Mutational Analysis of a Minibinder Against a Flavodoxin-like Protein

The target was a flavodoxin-like domain-containing protein from Bacillota.

Target sequence: MKSLIIYATKYGTVEKASNLIKDKMKDEVVIVNILKQDPPSLIEFDNIILGGSIYIGNIQKKLKQFAINHEEELLMKRVGLFICGGADKEEEKDKELKNAFPAKLYENAICKCSFGYEYKFEKLNFFEKAMIKKITGIKGSVYKLSEDTIEDFTNAMNRTI

Starting binder sequence: DFRREFEELRREFRRAVRRLFEEFLEHGGSDDPRRYRKAREVYRFLRRLFLEQFRALLERAAQ

In silico complex, binder last:
């Protein structure tokens, strides 16, 4: 089996999660940041993993548009979906994840998870910290990325039917 | 000195505002009026905070 991870990030949490998945996958993995380069053809891949982050209730537009444009092909693949960031409450997380992707793809995905988030405040200025607090309520550096959830997600993707 | 502190304050404010709108556009916010209004609300908050910091700087310089 061959896997493709398509992720969207500028600042690192989704990239960290994507690399942790890649490190634990059994088979060959190609990893692409869709914000920096176009994904390759899906034809050679059995598993497709889509991952992004939530900002003011939305996942990255380029990632969602990719899922829309390739929906028919993706429905024929083993698909995993994940988000980082967003709400702390479980029912809010489920709503964000469901809203982030096309409905049929969400329903057909073999696993779909919220992994949590990390914020590293040491490189942020006064106004950037205030902005993050205003948008998210987070007041300082946070390391709430769930490696256990990432491992469970990856184990699901590693299982043959 | 006052000028150096003001220029640094302005530079930091502008970087935060740039990040705000870059993330907003990246996540398709311009397609949804509610998300656009939220981004404007956050911008107005940052502008108010900048003016507060600028006023504090002027008060220190007057002493």
């Amino acid at each position: 089996m061959k896997s493709l991870i398509i992720y969207a990030t500028k600042y690192g949490t989704v990239e960290k999660a994507s690399n942790l998945i890649k490190d634990k996958m059994k088979d060959e993995v190609v990893i692409v940041n869709i914000l920096k380069q176009d994904p390759p053809s899906l034809i050679e891949f059995d598993n497709i993993i889509l991952g992004g982050s939530i900002y003011i209730g939305n996942i990255q537009k380029k990632l969602k548009q990719f899922a829309i444009n390739h929906e028919e092909e993706l429905l024929m693949k083993r698909v995993g979906l994940f988000i980082c960031g967003g709400a702390d409450k479980e029912e809010e997380k489920d709503k964000e994840l469901k809203n982030a992707f096309p409905a049929k793809l969400y329903e057909n995905a073999i696993c779909k998870c919220s992994f949590g988030y990390e914020y590293k405040f040491e490189k942020l200025n006064f106004f950037e910290k205030a902005m993050i607090k205003k948008i998210t309520g987070i007041k300082g550096s946070v390391y709430k990325l769930s490696e256990d959830t990432i491992e469970d997600f990856t184990n699901a993707m590693n299982r043959t039917i | 000195d006052f000028r150096r502190e003001f220029e640094e304050l302005r530079r930091e404010f502008r970087r935060a505002v740039r990040r705000l709108f870059e993330e907003f556009l990246e996540h398709g916010g311009s397609d949804d009026p509610r998300r656009y209004r939220k981004a404007r609300e956050v911008y107005r908050f940052l502008r108010r905070l900048f003016l507060e910091q600028f006023r504090a700087l002027l008060e220190r310089a007057a002493q």

Nothing here was measured; every structure and outcome is a computed prediction.

1. The first candidate combined L20R and Q53F. Binder L20, in helix 1, had touched the target's M131 and Y55, while Q53, in helix 2, lay against target F126. The pair was predicted to weaken binding greatly, and no reliable complex emerged. A charge beside M131 may have been costly, but the two effects could not be separated.

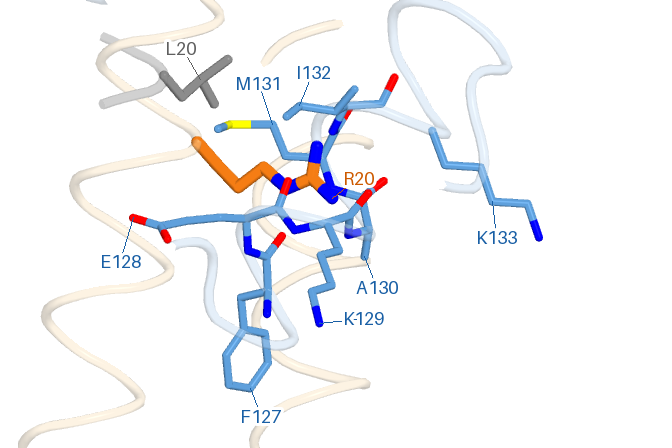
L20R overlaid on the template's pose near target F127, E128 and M131, with the old side chain gray, the new one orange and target residues blue. Here and below, any dashes link polar atoms that lie close in one sampled model; the description keeps to bonds found in a majority of the models.

2. H27Y replaced a helix 1 histidine that hydrogen-bonded to the backbone of target S53 and packed against Y55, N58, I59 and Q60. The computed effect was inconsequential, and the template stood. Tyrosine kept these partners and added hydrogen bonds to S53 and Q60, while binder L20 lost its backbone bond to Y55. Either polar ring seemed to suit the site.

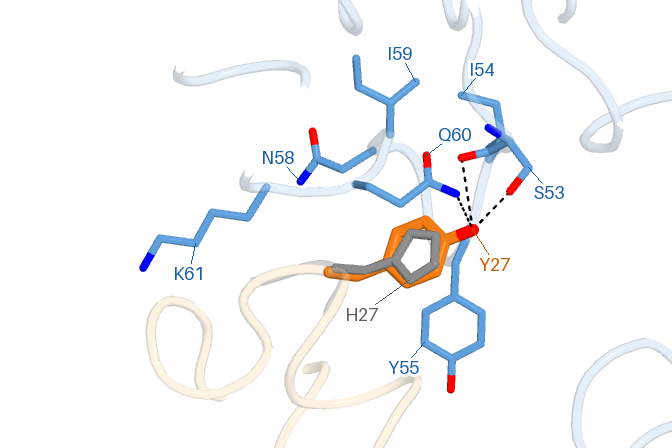
H27Y among target S53, Y55, N58, I59 and Q60.

3. E23Q removed the charge from a helix 1 residue lying against target Y11 and Y55. Carrying it, the binder was predicted to bind better, and this candidate became the template. Glutamine touched only Y55, and binder R35 lost its hydrogen bond to target N58. Contacts did not explain the gain, though a neutral amide may be cheaper than a carboxylate to bury against an aromatic ring.

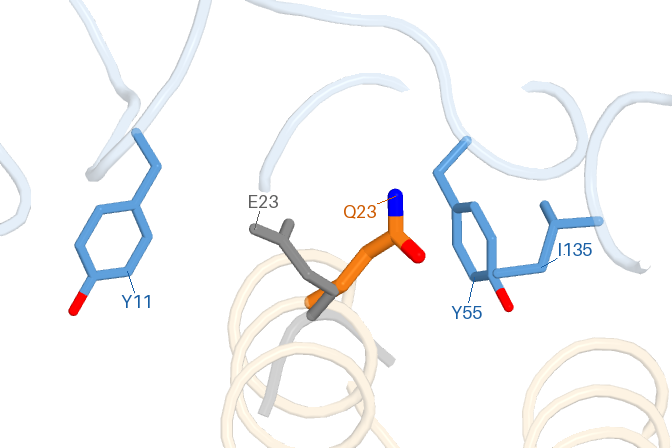
E23Q with target Y11, Y55 and I135.

4. F50V shortened a helix 2 residue that packed against target F127. With it applied, predicted binding was sharply reduced. No dependable pose was found, perhaps because valine could not fill the space beside F127.

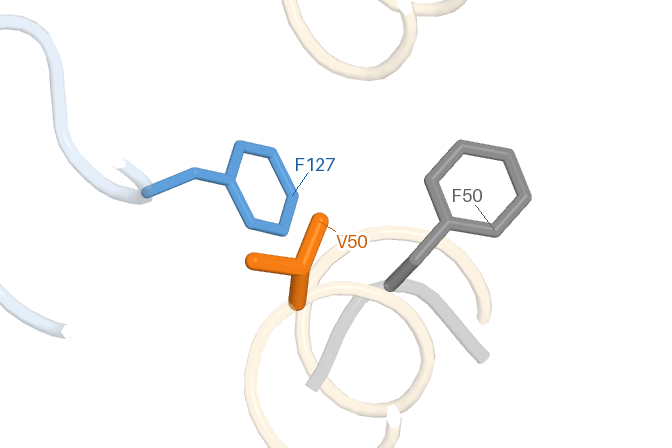
F50V superimposed on the template's pose beside target F127.

5. E12D and E22K both lay in helix 1, where E12 had touched target N125 and F127 and E22 had formed a salt bridge with K10. Together they weakened modelled binding. Aspartate kept the old contacts and binder R15 gained a backbone partner in target K123, but K22 made no lasting contact. Reversing the charge opposite K10 was a plausible, though unisolated, cause.

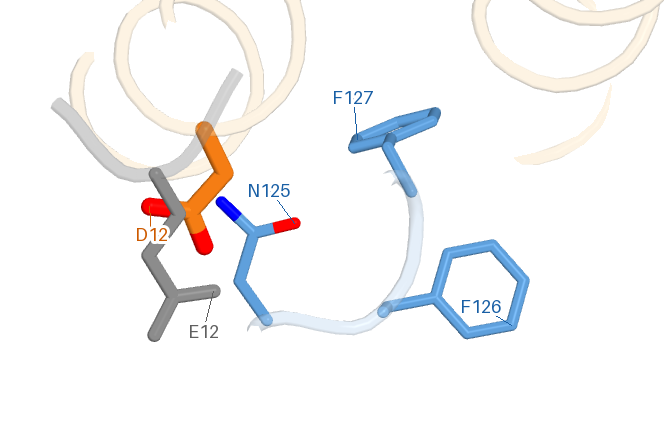
E12D beside target N125, F126 and F127.

6. L20Y enlarged the leucine resting on target M131. The computed verdict was neutral, and the mutation was not retained. Tyrosine reached Y55 and I135 as well, while binder K38 left target I56. The position evidently had room for a ring, but wider contact brought no net benefit.

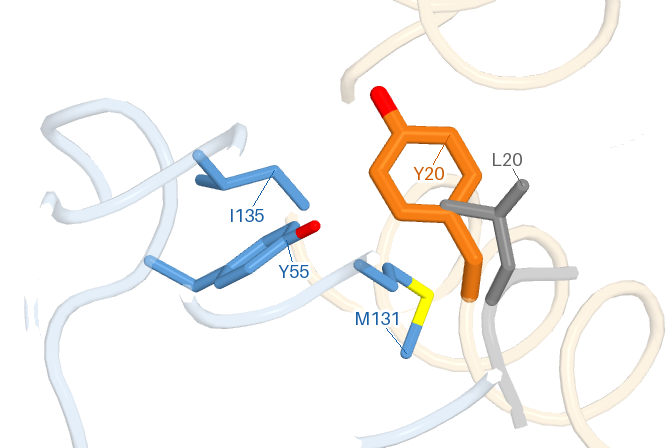
L20Y with target Y55, M131 and I135.

7. A16D and L20A altered successive turns of helix 1, where the alanine had touched target F127 and E128 and the leucine M131. This candidate was predicted to bind far worse than the template and could not be placed reliably. Aspartate would bring like charge close to E128, and alanine would leave M131 less covered; either could have been responsible.

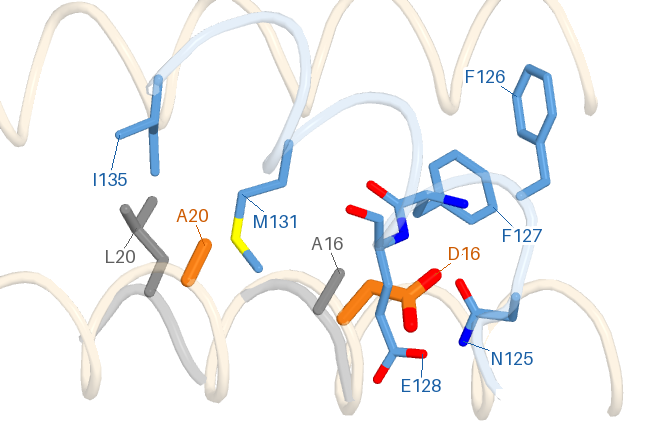
A16D and L20A overlaid on the template's pose near target F127, E128 and M131.

8. F13V removed a helix 1 ring that packed against target F127. Binding was expected to fall steeply, and no credible complex was obtained. As at position 50, valine probably covered F127 poorly, and its branching may also have destabilized the helix.

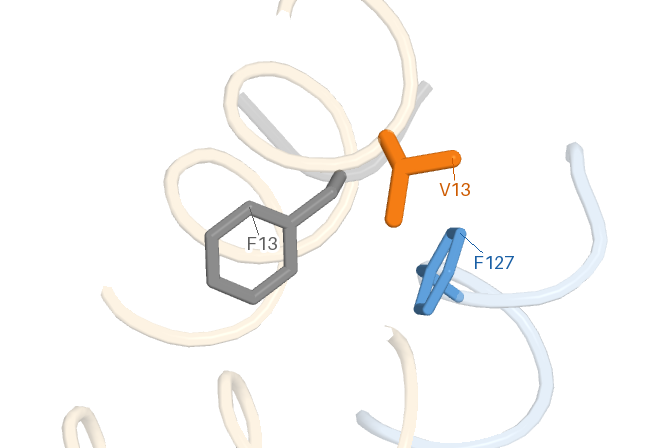
F13V superimposed on the template's pose beside target F127.

9. H27Q and F50M changed the histidine bonded to the backbone of target S53 and the phenylalanine against F127. The pair greatly weakened predicted binding, leaving the pose uncertain. Each exchanged a flat ring for a flexible chain, which may have loosened both sites, although their shares were unknown.

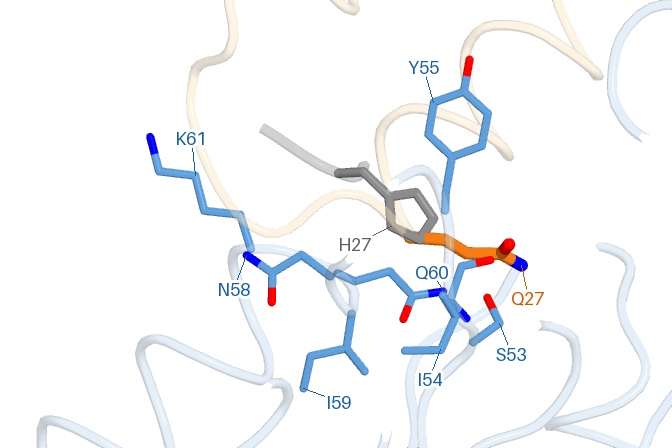
H27Q overlaid on the template's pose among target S53, Y55, I59 and Q60.

10. L9W enlarged another helix 1 neighbour of target F127. The model judged it strongly detrimental. Tryptophan touched both F126 and F127, while the distant binder R35 lost its packing on target I56. These contacts scarcely explained so large a loss, though the bulky ring may have shifted the binder's seating.

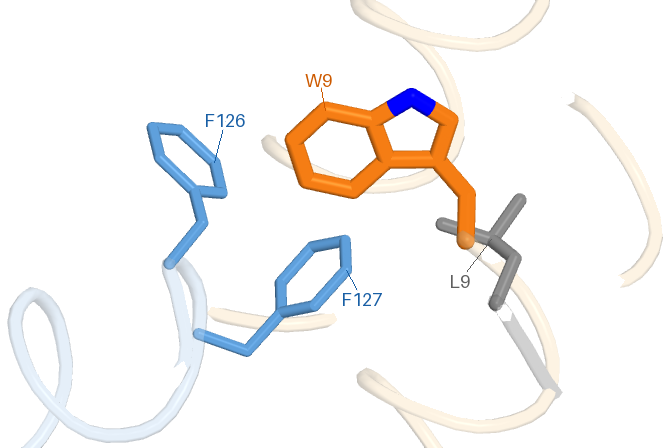
L9W against target F126 and F127.

11. F50Y added a hydroxyl to the ring touching target F127. So modified, the binder was predicted to bind much worse, with no trustworthy pose. Taken with F50V, this suggested a snug, nonpolar site that accepted neither a smaller residue nor an added polar group.

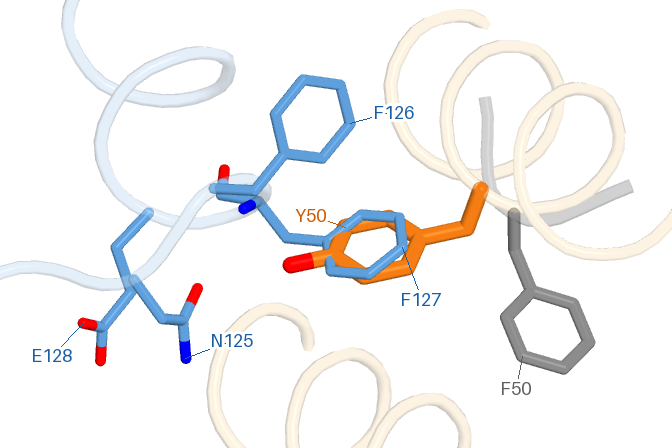
F50Y superimposed on the template's pose near target N125, F126, F127 and E128.

12. R34E and L46M lay in helix 2, where R34 had touched target I56 and L46 had spanned F127 and M131. With both applied, predicted binding was reduced. E34 made no persistent contact and methionine kept only M131, although binder R35 gained target G57. Lost packing at either position could have accounted for the decline.

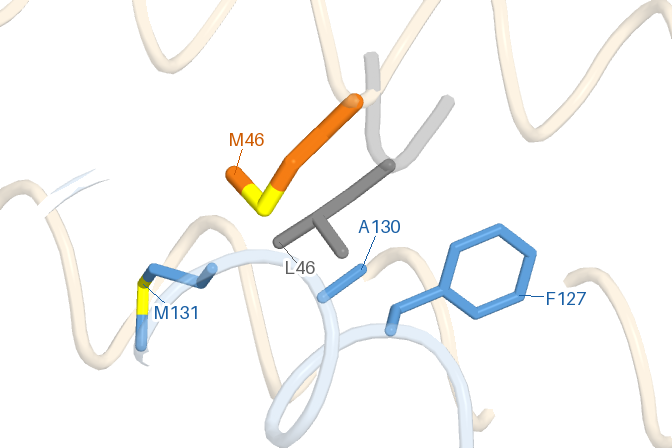
L46M with target F127, A130 and M131.

13. D31I replaced the loop aspartate that formed a salt bridge with target K61. It was predicted to weaken binding severely. Isoleucine found no stable partner, and binder H27 lost its hold on target S53, Y55 and I59. Binder R19, Q23 and F24 newly touched target Y11, K10 and I56, respectively, suggesting that the binder had slid once the salt bridge was gone.

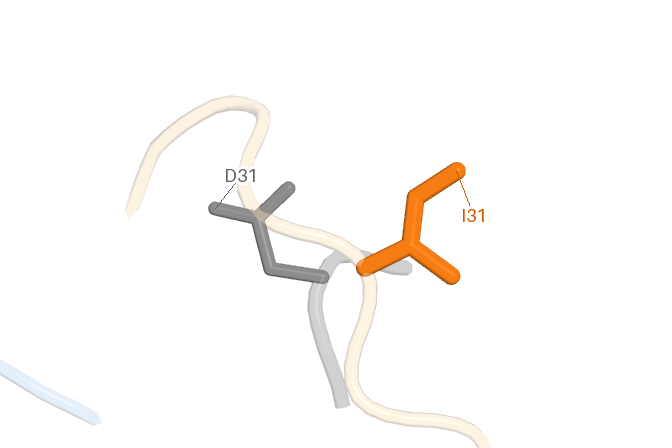
D31I, with the earlier binder overlaid on the new pose and no target residue near enough to draw.

14. R15Q, which removed a helix 1 salt bridge to target E128, was paired with R34E at the contact with I56. The computed verdict was detrimental. Glutamine hydrogen-bonded to E128 and binder R19 reached target M131, but E34 was again disengaged. The neutral bond may have been a poor substitute, although R34E, shared with candidate 12, could equally have been the cause.

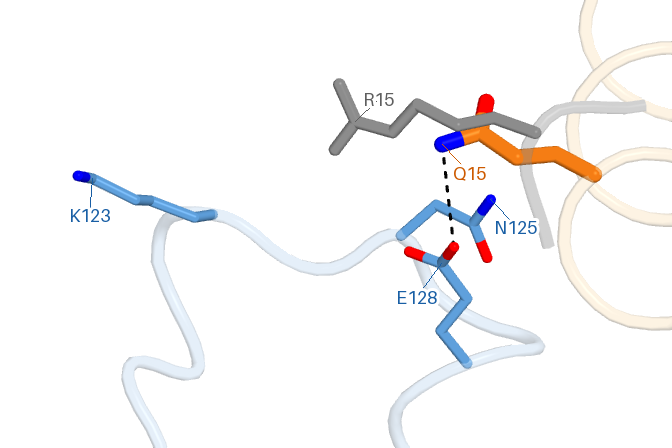
R15Q near target K123, N125 and E128.

15. R15K and D31H changed the binder's salt-bridge partners for target E128 and K61. This candidate was expected to bind worse than the template. Lysine merely packed against E128, and histidine hydrogen-bonded to K61. Binder R19 gave up its packing on E128 and touched target Y11 and M131. Both mutated positions had lost their ion pairs, which probably explained the decline.

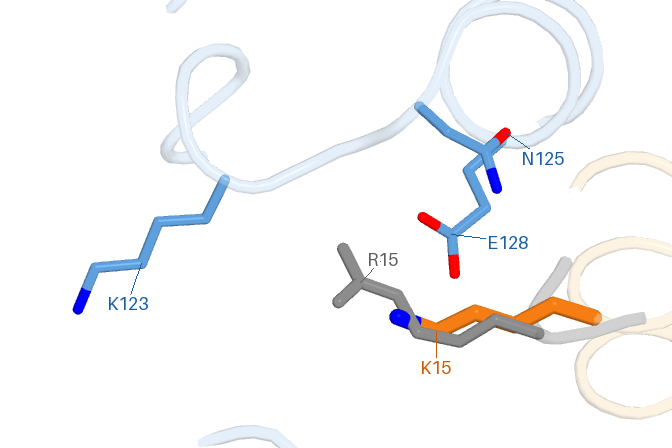
R15K near target K123, N125 and E128.

16. A16S and E26K altered the alanine against target F127 and E128 and a helix 1 glutamate that touched target L35 and shared a backbone hydrogen bond with K61. With the pair applied, modelled binding was greatly reduced. Serine kept both contacts, whereas K26 only grazed K61. Repulsion between the lysines was plausible, but a cost from the serine hydroxyl could not be excluded.

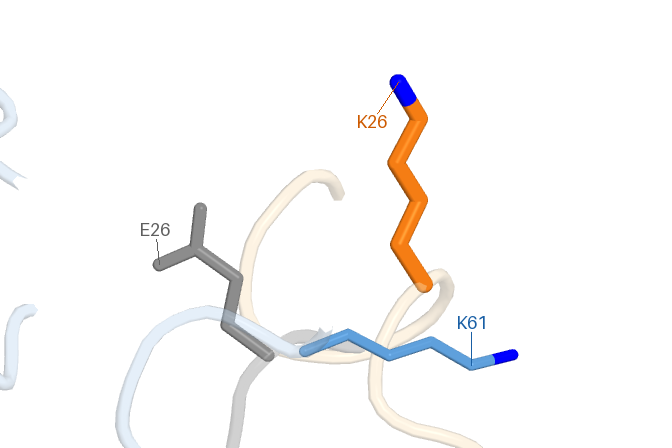
E26K beside target K61, with the earlier binder overlaid on the new pose.

17. R35L and V42T lay in helix 2, where R35 had packed against target Y55 and I56, and V42 against I135. Together they strengthened predicted binding and were adopted. Leucine kept both partners, and threonine added M131. Binder R19 gained packing on target Y11, while E22 and D32 formed hydrogen bonds to target Y11 and N58, respectively. Leucine may have suited this hydrophobic patch better than arginine, but neither mutation was tested alone.

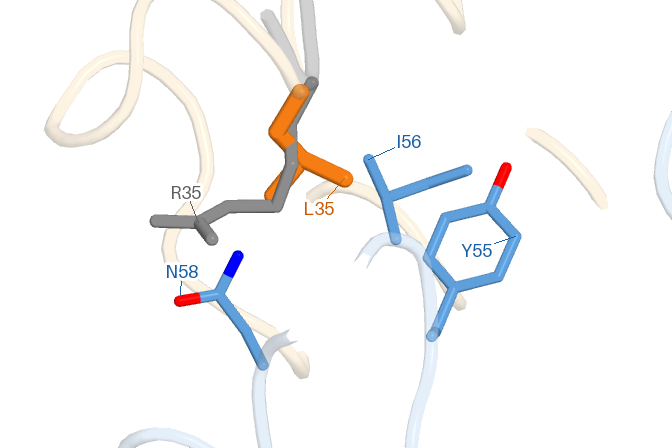
R35L with target Y55, I56 and N58.

The best design was candidate 17, which carried E23Q, R35L and V42T and was predicted to bind far better than the starting binder.

Final binder sequence: DFRREFEELRREFRRAVRRLFEQFLEHGGSDDPRLYRKARETYRFLRRLFLEQFRALLERAAQ

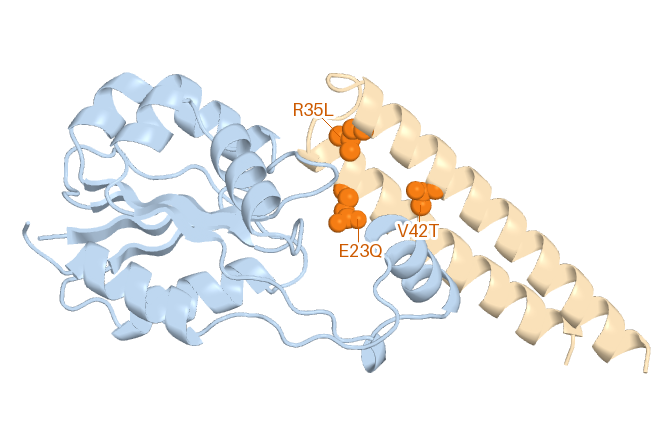
The final complex, with the target pale blue, the binder pale orange and the side chains changed from the start as orange spheres.

The predictions favored a closely fitted hydrophobic cradle for target F127, formed by binder L9, F13, A16, L46 and F50. Valine at 13 or 50, tyrosine at 50 and tryptophan at 9 were each strongly disfavored. Against target M131, binder position 20 accepted leucine or tyrosine.

Around target Y55, the predictions favored neutral glutamine at binder position 23 and a hydrogen-bonding ring, histidine or tyrosine, at 27. Leucine at 35, against target Y55 and I56, and threonine at 42, against M131 and I135, were favored as a pair.

Charge was best kept complementary, most clearly with binder D31 opposite target K61. Paired mutations gave more tentative support for keeping arginine at 15 opposite target E128 and at 34 beside I56, and for avoiding lysine at binder positions 22 and 26. Extra contacts alone were no guide to better predicted binding.